# Antibody recognition of an Acb2/Tad1 hairpin domain

The target was a bacterial Acb2/Tad1 hairpin domain-containing protein.

Target sequence (residues cited without a prefix): MSERKTEGSVCCESRPETEGEYRVGVSFNPGGNADVDLIKRMAANLIDAVGAAGKDHRCTAIAQTAFEEGAMWAVKSVTKPKRH

Starting antibody Fv (heavy chain H: and light chain L:, each numbered sequentially): VH: DVQLQESGPSLVKPSQTLSLTCSVTGDSITRISLSWIRKFPGNRLEYMGYVYENGDIRYNPSLKSRISITRDTSKNQYYLDLNSVTTEDTATYYCANGNLQYWGQGTLVTVSA VL: DIVLTQSPATLSVTPGNSVSLSCRASQSIFDFLHWYQQKSHESPRLLIKFADERMSGIPSRFSGSGSGTDFTLSINSVETEDFGMYFCQQVSFTPWTFGGGTKLEIK

The predicted pose of the binder on its target:
């Protein structure tokens, strides 16, 4: 169930997500794995940094996609079950 | 949602092994990670160990000679053993999920002759 | 090990006033710092992760800031339910370590 605002309640709102946070889904961690949280924070920070400093739109977009993809593989790696 | 509950004896004699159980409901322990933390008298917190979803364990090096963490996936439980305890191991012991979002209620263990 | 130094050790405040709690790291931990609240007879509650990301369900009067070595938890218009212990935790380097805590108490 997604979290819902109650009428007049501001206590349940987080600050607005950055682009990097949105793209990596920083809040999605059903296993509570702390390495997943850290990887996603670092990838979100990379996505946001290149978004702010980038001088070429195409290069920026490619870099941000690569960081997002890298985060997906890293999350898979740190949650990988043992081989049977 | 995941719920955690610590259990075990509240009094342990010096030189014995402190043994605690963390019981988990709401999800399989094969899909979550877990942390053990203790809080000493005087409000000092110490991270003790981390259990990955796959069962791999990382211990705080300061405890590595005395600590053992195991789990039983069929009972959905984790176990903490701390060997050769002294009165300095008197603390409230917590289990929590890996990123410390969900905590058990804590159990006070007193080490006393 | 990374040492986190929280100050002040005790902070007395009249409800309605605002406060800031400090956490300083012995070396840069980037923004990899979390804040917890623990009221009497309760388990710790995660308030803020990664310096400034307020957890769902935490009142907006709580906010975090800082990076590197200096971090601040701010509580605007302290309410009576806010009294208790506050801890910072670093997750940059193993072993993860906690600060010594700040006790927030009624003036």
């Amino acid at each position: 169930m997604s979290e819902r605002k109650t009428e007049g309640s501001v206590c349940c709102e987080s600050r607005p997500e950055t682009e990097g946070e949105y793209r990596v889904g920083v809040s999605f961690n059903p296993g509570g794995n702390a390495d997943v949280d850290l990887i996603k924070r670092m990838a979100a920070n990379l996505i946001d940094a290149v978004g702010a400093a980038g001088k070429d739109h195409r290069c920026t977009a490619i870099a941000q996609t690569a960081f997002e993809e890298g985060a997906m593989w890293a999350v898979k790696s740190v949650t990988k079950p043992k081989r049977h | 949602d995941v719920q955690l509950q610590e259990s075990g004896p509240s009094l342990v004699k010096p030189s014995q092994t402190l043994s605690l159980t963390c019981s988990v409901t709401g999800d399989s322990i094969t899909r979550i990670s877990l942390s053990w933390i203790r809080k000493f008298p005087g409000n000092r917190l110490e991270y003790m160990g981390y259990v990955y979803e796959n069962g791999d364990i990382r211990y705080n090096p300061s405890l590595k000679s005395r600590i053992s963490i195991t789990r039983d996936t069929s009972k959905n439980q984790y176990y903490l053993d701390l060997n050769s305890v002294t009165t300095e191991d008197t603390a409230t012991y917590y289990c929590a999920n890996g990123n410390l979002q969900y905590w058990g209620q804590g159990t006070l263990v007193t080490v006393s002759a | 090990d990374i040492v986190l130094t929280q100050s002040p050790a005790t902070l007395s405040v009249t409800p309605g006033n605002s406060v800031s709690l400090s956490c300083r790291a012995s070396q840069s931990i980037f923004d990899f710092l979390h804040w917890y609240q623990q009221k009497s007879h309760e388990s710790p509650r995660l308030l803020i992760k990664f310096a400034d990301e307020r957890m769902s369900g935490i009142p907006s009067r709580f906010s975090g800031s800082g990076s590197g070595t200096d971090f601040t938890l701010s509580i605007n218009s302290v309410e009576t339910e806010d009294f208790g212990m506050y801890f910072c935790q670093q997750v940059s380097f193993t072993p993860w370590t906690f600060g010594g805590g700040t006790k927030l108490e009624i003036k």

All structures and binding effects described here were predicted by computation, and none was measured.

## The helical face and the glycine loop

The first step combined H:N54F with L:F50Q, and predicted affinity was much lower. L:Phe50 had rested against Asp37, Leu38 and Arg41 on a target helix. Glutamine hydrogen-bonded to Arg41 and the Asp37 backbone but left Leu38, while H:Phe54 met Thr79 in place of Lys82. A backbone hydrogen bond between H:Gly98 and Gly32 also disappeared. The new polar contacts may have been a poor exchange for aromatic packing, although either substitution could have been responsible. The starting design remained the baseline.

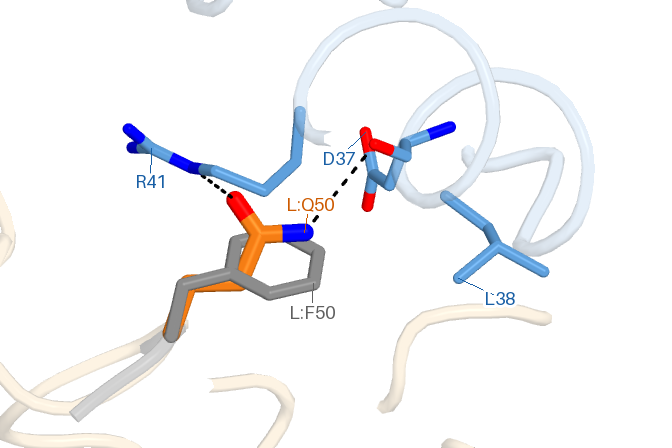
L:F50Q is shown with the old side chain in gray, the new one in orange, and target residues Asp37, Leu38 and Arg41 in blue. Throughout, dashed lines are the polar contacts of just the one model drawn; the discussion ignores those that don't recur across predictions.

Next came H:I32N and H:S33Y, which the calculation strongly disfavored. H:Ile32 had lain against Gly31, and H:Ser33 had hydrogen-bonded to the backbone of Gly31 and Gly32. The variant could not be placed reliably, so its contacts were unknown. Glycines allow a partner to approach closely, and tyrosine may have been too large for such a fit.

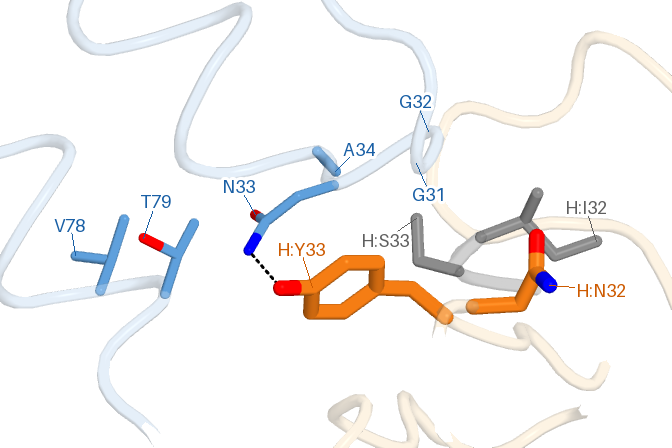
H:S33Y and H:I32N are shown with the target's Gly31 to Ala34, Val78 and Thr79.

With L:F32Y and L:E53D, predicted affinity was higher, and this variant became the baseline. L:Tyr32 preserved the ring's packing against Leu38, Arg41 and Met42. The shorter L:Asp53 traded a salt bridge with Arg41 for contact with Arg15 and remained near the like charge of Glu21. L:Lys49 also lost its salt bridge to Asp37. These contacts did not readily explain the gain.

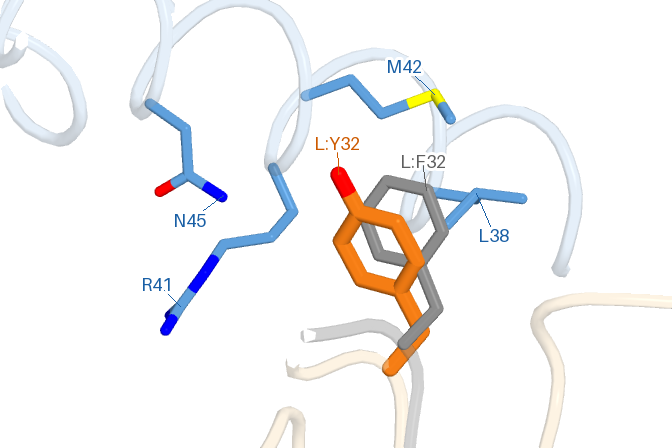
L:F32Y is shown beside the target's Leu38, Arg41, Met42 and Asn45.

The fourth step, H:L34S with L:F30N and L:D31N, was favored, and all three substitutions were carried forward. L:Asp31 had formed a salt bridge with Arg41 in the baseline, whereas neutral L:Asn31 hydrogen-bonded to Asn45. L:Asn30 grazed Asn45 where phenylalanine had made no lasting contact, and neither residue at H:34 engaged the target. Elsewhere, H:Arg58 gained a salt bridge to Asp35. Amides both donate and accept hydrogen bonds and plausibly suited Asn45, but the individual contributions were not separated.

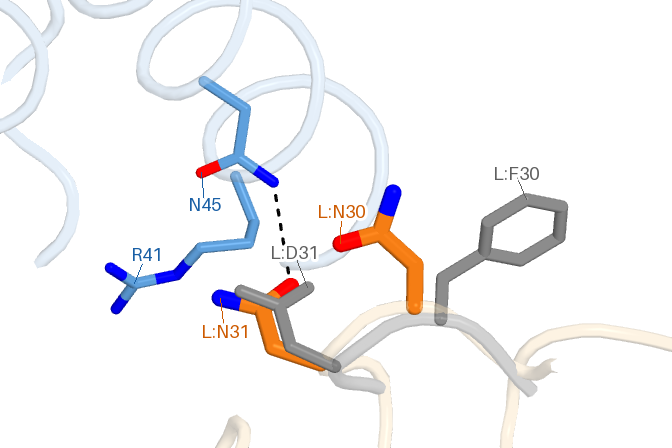
L:D31N and L:F30N are shown near the target's Arg41 and Asn45.

## Heavy-chain CDR3 and the surrounding loops

Introducing H:Y52H, H:N99Q and L:V91P lowered predicted affinity, so the baseline stood. H:His52 bonded to the Val78 backbone, giving up tyrosine's hydrogen bond and packing with Asp35. H:Gln99 kept the backbone bond to Gly32 and reached Asn29, but lost asparagine's contacts with Ala34 and Asp37. L:Pro91, like valine, only brushed Leu38. Losing hydrogen bonds to the target's aspartates was a plausible cost.

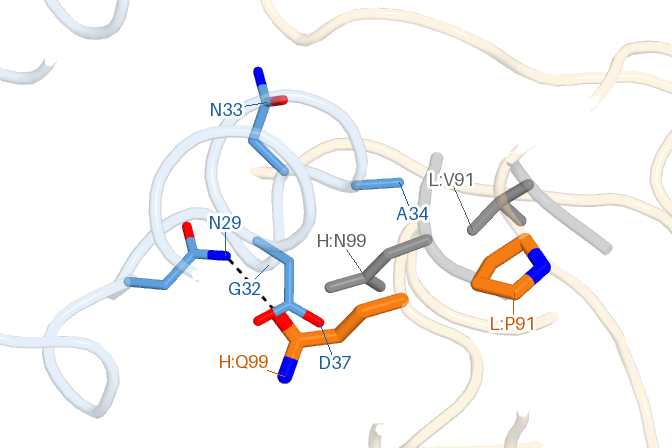
H:N99Q and L:V91P are shown with the target's Asn29, Gly32, Asn33, Ala34 and Asp37.

The pair H:I32M and H:G98K was disfavored by the calculation and set aside. Methionine made slighter contact with Gly31 than isoleucine had. H:Gly98 had only skimmed Gly32 and Ala34, while lysine pressed against Gly32 and bonded to the Pro30 backbone. Neighboring H:Asn99 lost its own packing on Gly32, suggesting that the added side chain disturbed an existing fit.

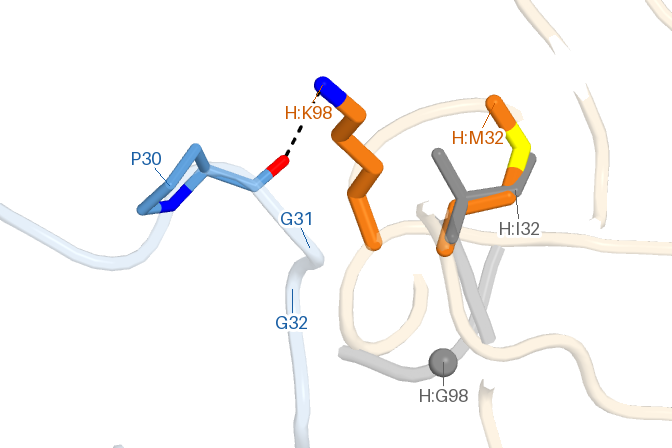
H:G98K and H:I32M are shown by the target's Pro30, Gly31 and Gly32, with the old binder laid onto the new pose.

For H:G98F, L:K49R and L:D53E together, predicted affinity fell far below the baseline. L:Arg49 reached Cys11, the Val26 backbone and the charge of Asp37, where lysine had merely grazed Val26. L:Glu53 kept the Arg41 salt bridge that aspartate had by then formed and touched Cys12, but lay near negatively charged Glu21. H:Phe98 found no steady partner in place of glycine's light contacts. Bulk at H:98 or charge repulsion may have outweighed the added interactions.

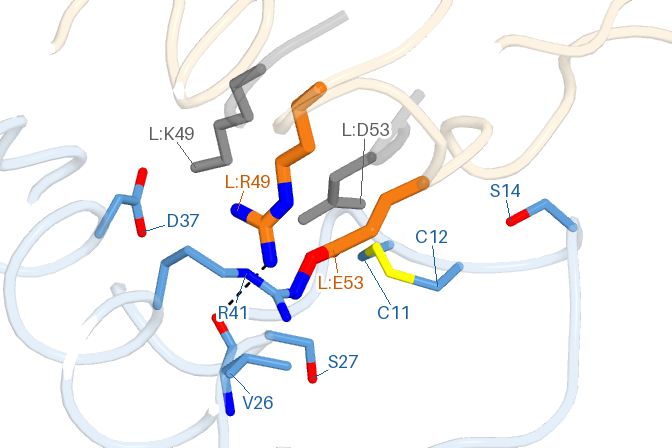
L:D53E and L:K49R are shown among target residues including Cys11, Cys12, Val26, Asp37 and Arg41.

The eighth step joined H:G98F to L:Y32L and L:R54M; it was strongly disfavored and was not retained. H:Phe98 now lay against Gly31 and Gly32, but H:Ile32 and H:Asn99 lost their packing there. L:Leu32 covered the same helical patch as tyrosine, without the hydrogen bond to Asn45 seen in the baseline, and L:Phe50 came away from Leu38. L:Met54 only brushed Ser14, losing arginine's bond to the Glu13 backbone. Both crowding and lost hydrogen bonds could have contributed.

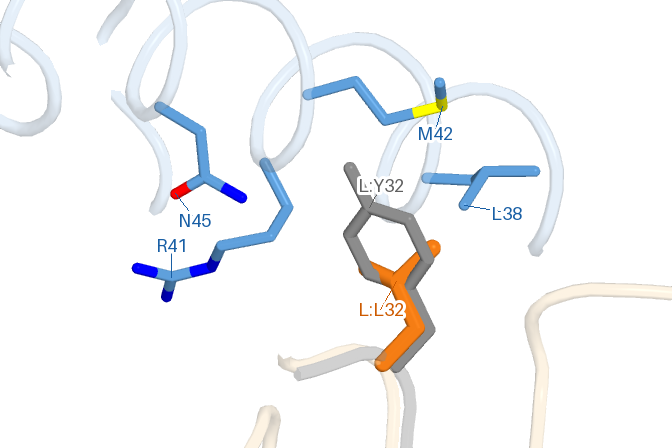
L:Y32L is shown against the target's Leu38, Arg41, Met42 and Asn45.

## Light-chain CDR3 and heavy-chain CDR2

The single substitution L:P95S raised predicted affinity and entered the baseline. Neither proline nor serine made steady contact with the target, but nearby L:Phe93 now packed against Asp35, Leu38 and Ile39. Proline restricts backbone geometry, so its removal probably let the loop settle this ring onto the helix.

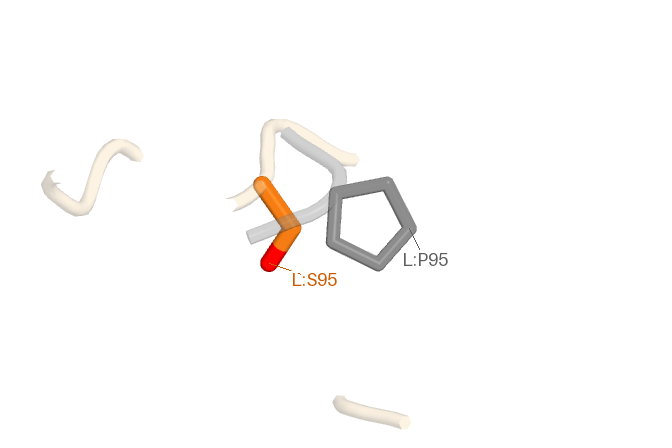
L:P95S is shown with no target residue close enough to be drawn.

H:Y50S left predicted affinity about the same, and tyrosine was kept. Its packing and backbone hydrogen bond with Ala34 vanished with serine, while H:Tyr52 gained contact with Asn33. Either the neighbor compensated or the original contacts contributed little.

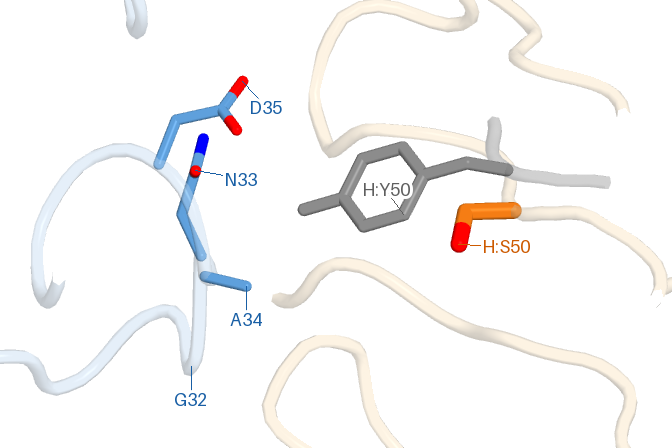
H:Y50S is shown beside the target's Gly32, Asn33, Ala34 and Asp35.

The calculation was essentially indifferent to H:D56E, which was not adopted. Aspartate had formed a salt bridge with Lys82, whereas the longer glutamate scarcely met that residue. The ion pair therefore appeared to be worth little, as is common where water competes for the charges.

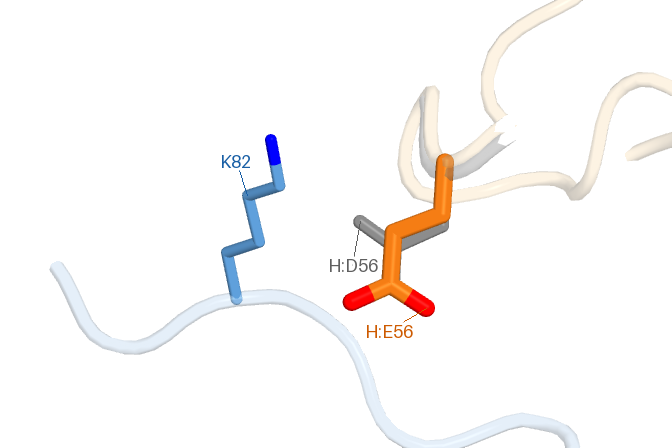
H:D56E is shown with the target's Lys82.

## The Leu38 patch and the target's loops

Predicted affinity was much lower with H:G98V and L:F50Y, and neither was kept. Valine packed against Ala34, which glycine had only skimmed. L:Tyr50 retained Arg41 but lost phenylalanine's contacts with Asp37 and Leu38. The hydroxyl may have shifted the ring, or branched valine may have altered the antibody's approach.

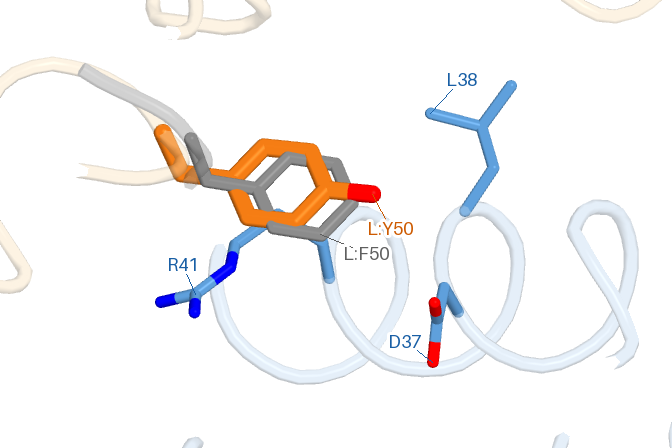
L:F50Y is shown beside the target's Asp37, Leu38 and Arg41.

The thirteenth step paired H:R31V with L:F50Q and was strongly disfavored relative to the baseline. H:Arg31 had made only glancing contact with Gly31, while L:Phe50 had covered Asp37, Leu38 and Arg41. No dependable arrangement emerged for the variant. Together with the first step, this cast suspicion on removing the ring, although L:F50Q was never examined alone.

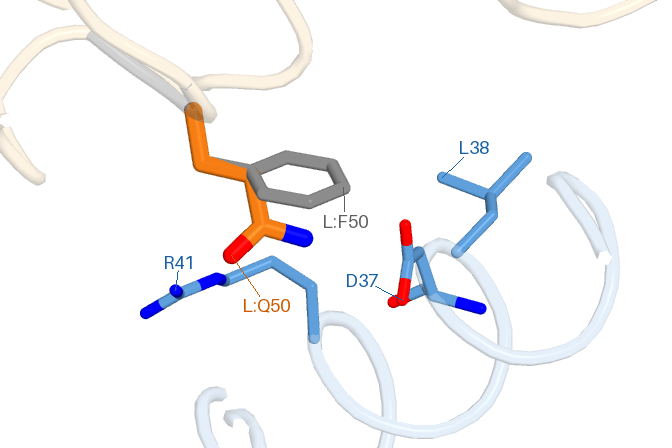
L:F50Q is shown by the target's Asp37, Leu38 and Arg41, with the variant laid onto the earlier design's pose.

Combining H:N54D and H:N97Y gave lower predicted affinity, leaving the baseline in place. H:Asp54 still lay against Lys82 but lost asparagine's hydrogen bond to the Lys80 backbone, perhaps because a carboxylate lacks the amide's donor. H:Tyr97 made no lasting contact where asparagine had grazed Gly32, and its bulk may also have mattered.

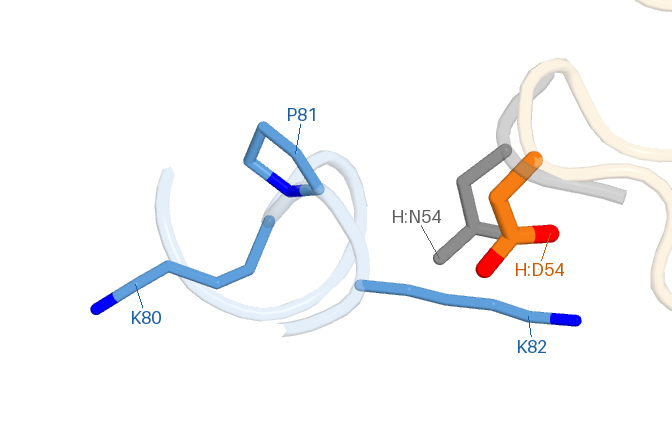
H:N54D is shown with the target's Lys80, Pro81 and Lys82.

H:I32Y was neither favored nor disfavored to any clear degree, and isoleucine stayed. Both side chains rested on Gly31, suggesting that an aliphatic or an aromatic surface could serve there.

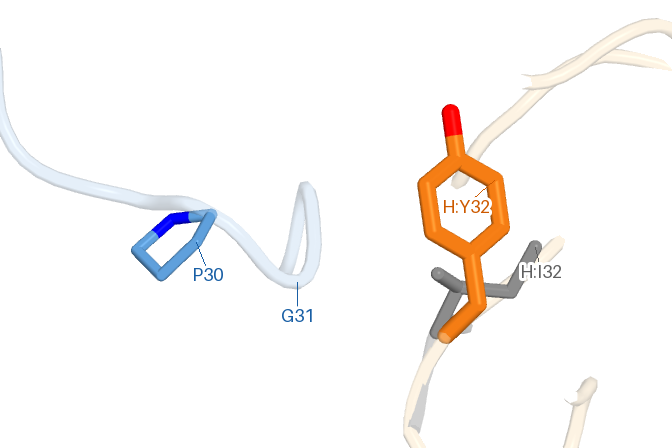
H:I32Y is shown near the target's Pro30 and Gly31.

## The interface as a whole

The best design was the baseline established at the ninth step. It carried H:L34S, L:F30N, L:D31N, L:F32Y, L:E53D and L:P95S. Its predicted affinity was much higher than that of the starting antibody, and its interface was modelled with confidence.

Final sequence: VH: DVQLQESGPSLVKPSQTLSLTCSVTGDSITRISSSWIRKFPGNRLEYMGYVYENGDIRYNPSLKSRISITRDTSKNQYYLDLNSVTTEDTATYYCANGNLQYWGQGTLVTVSA VL: DIVLTQSPATLSVTPGNSVSLSCRASQSINNYLHWYQQKSHESPRLLIKFADDRMSGIPSRFSGSGSGTDFTLSINSVETEDFGMYFCQQVSFTSWTFGGGTKLEIK

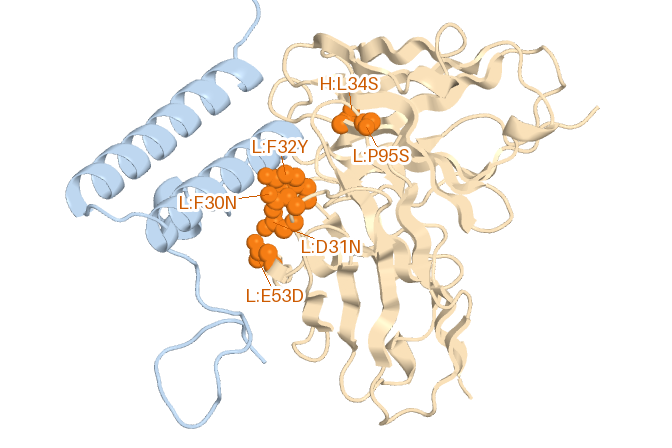
The final complex is shown with the target in pale blue, the binder in pale orange, and side chains that differ from the start as orange spheres.

The predictions favored aromatic cover for the helical patch around Leu38 and Met42, supplied by L:Tyr32, L:Phe50 and L:Phe93, with serine preferred to proline at L:95. Around this patch, the favored design placed polar partners: H:Tyr52 and H:Arg58 for Asp35, H:Asn99 for Asp37, L:Asp53 for Arg41 and L:Asn31 for Asn45. H:Ser33 and H:Asn99 held the backbone of the Gly31–Gly32 loop, while H:Asn54 and L:Arg54 bonded to backbone at Lys80 and Glu13. Positions H:32, H:50 and H:56 each tolerated the substitution tried there alone.

The calculation disfavored every variant that enlarged H:Gly98 or H:Ser33 or replaced L:Phe50, although each also carried other substitutions. Within that limit, the predictions favored keeping H:33 and H:98 small against the glycine loop and phenylalanine at L:50 against the helix, and avoiding new contacts made at the expense of that fit.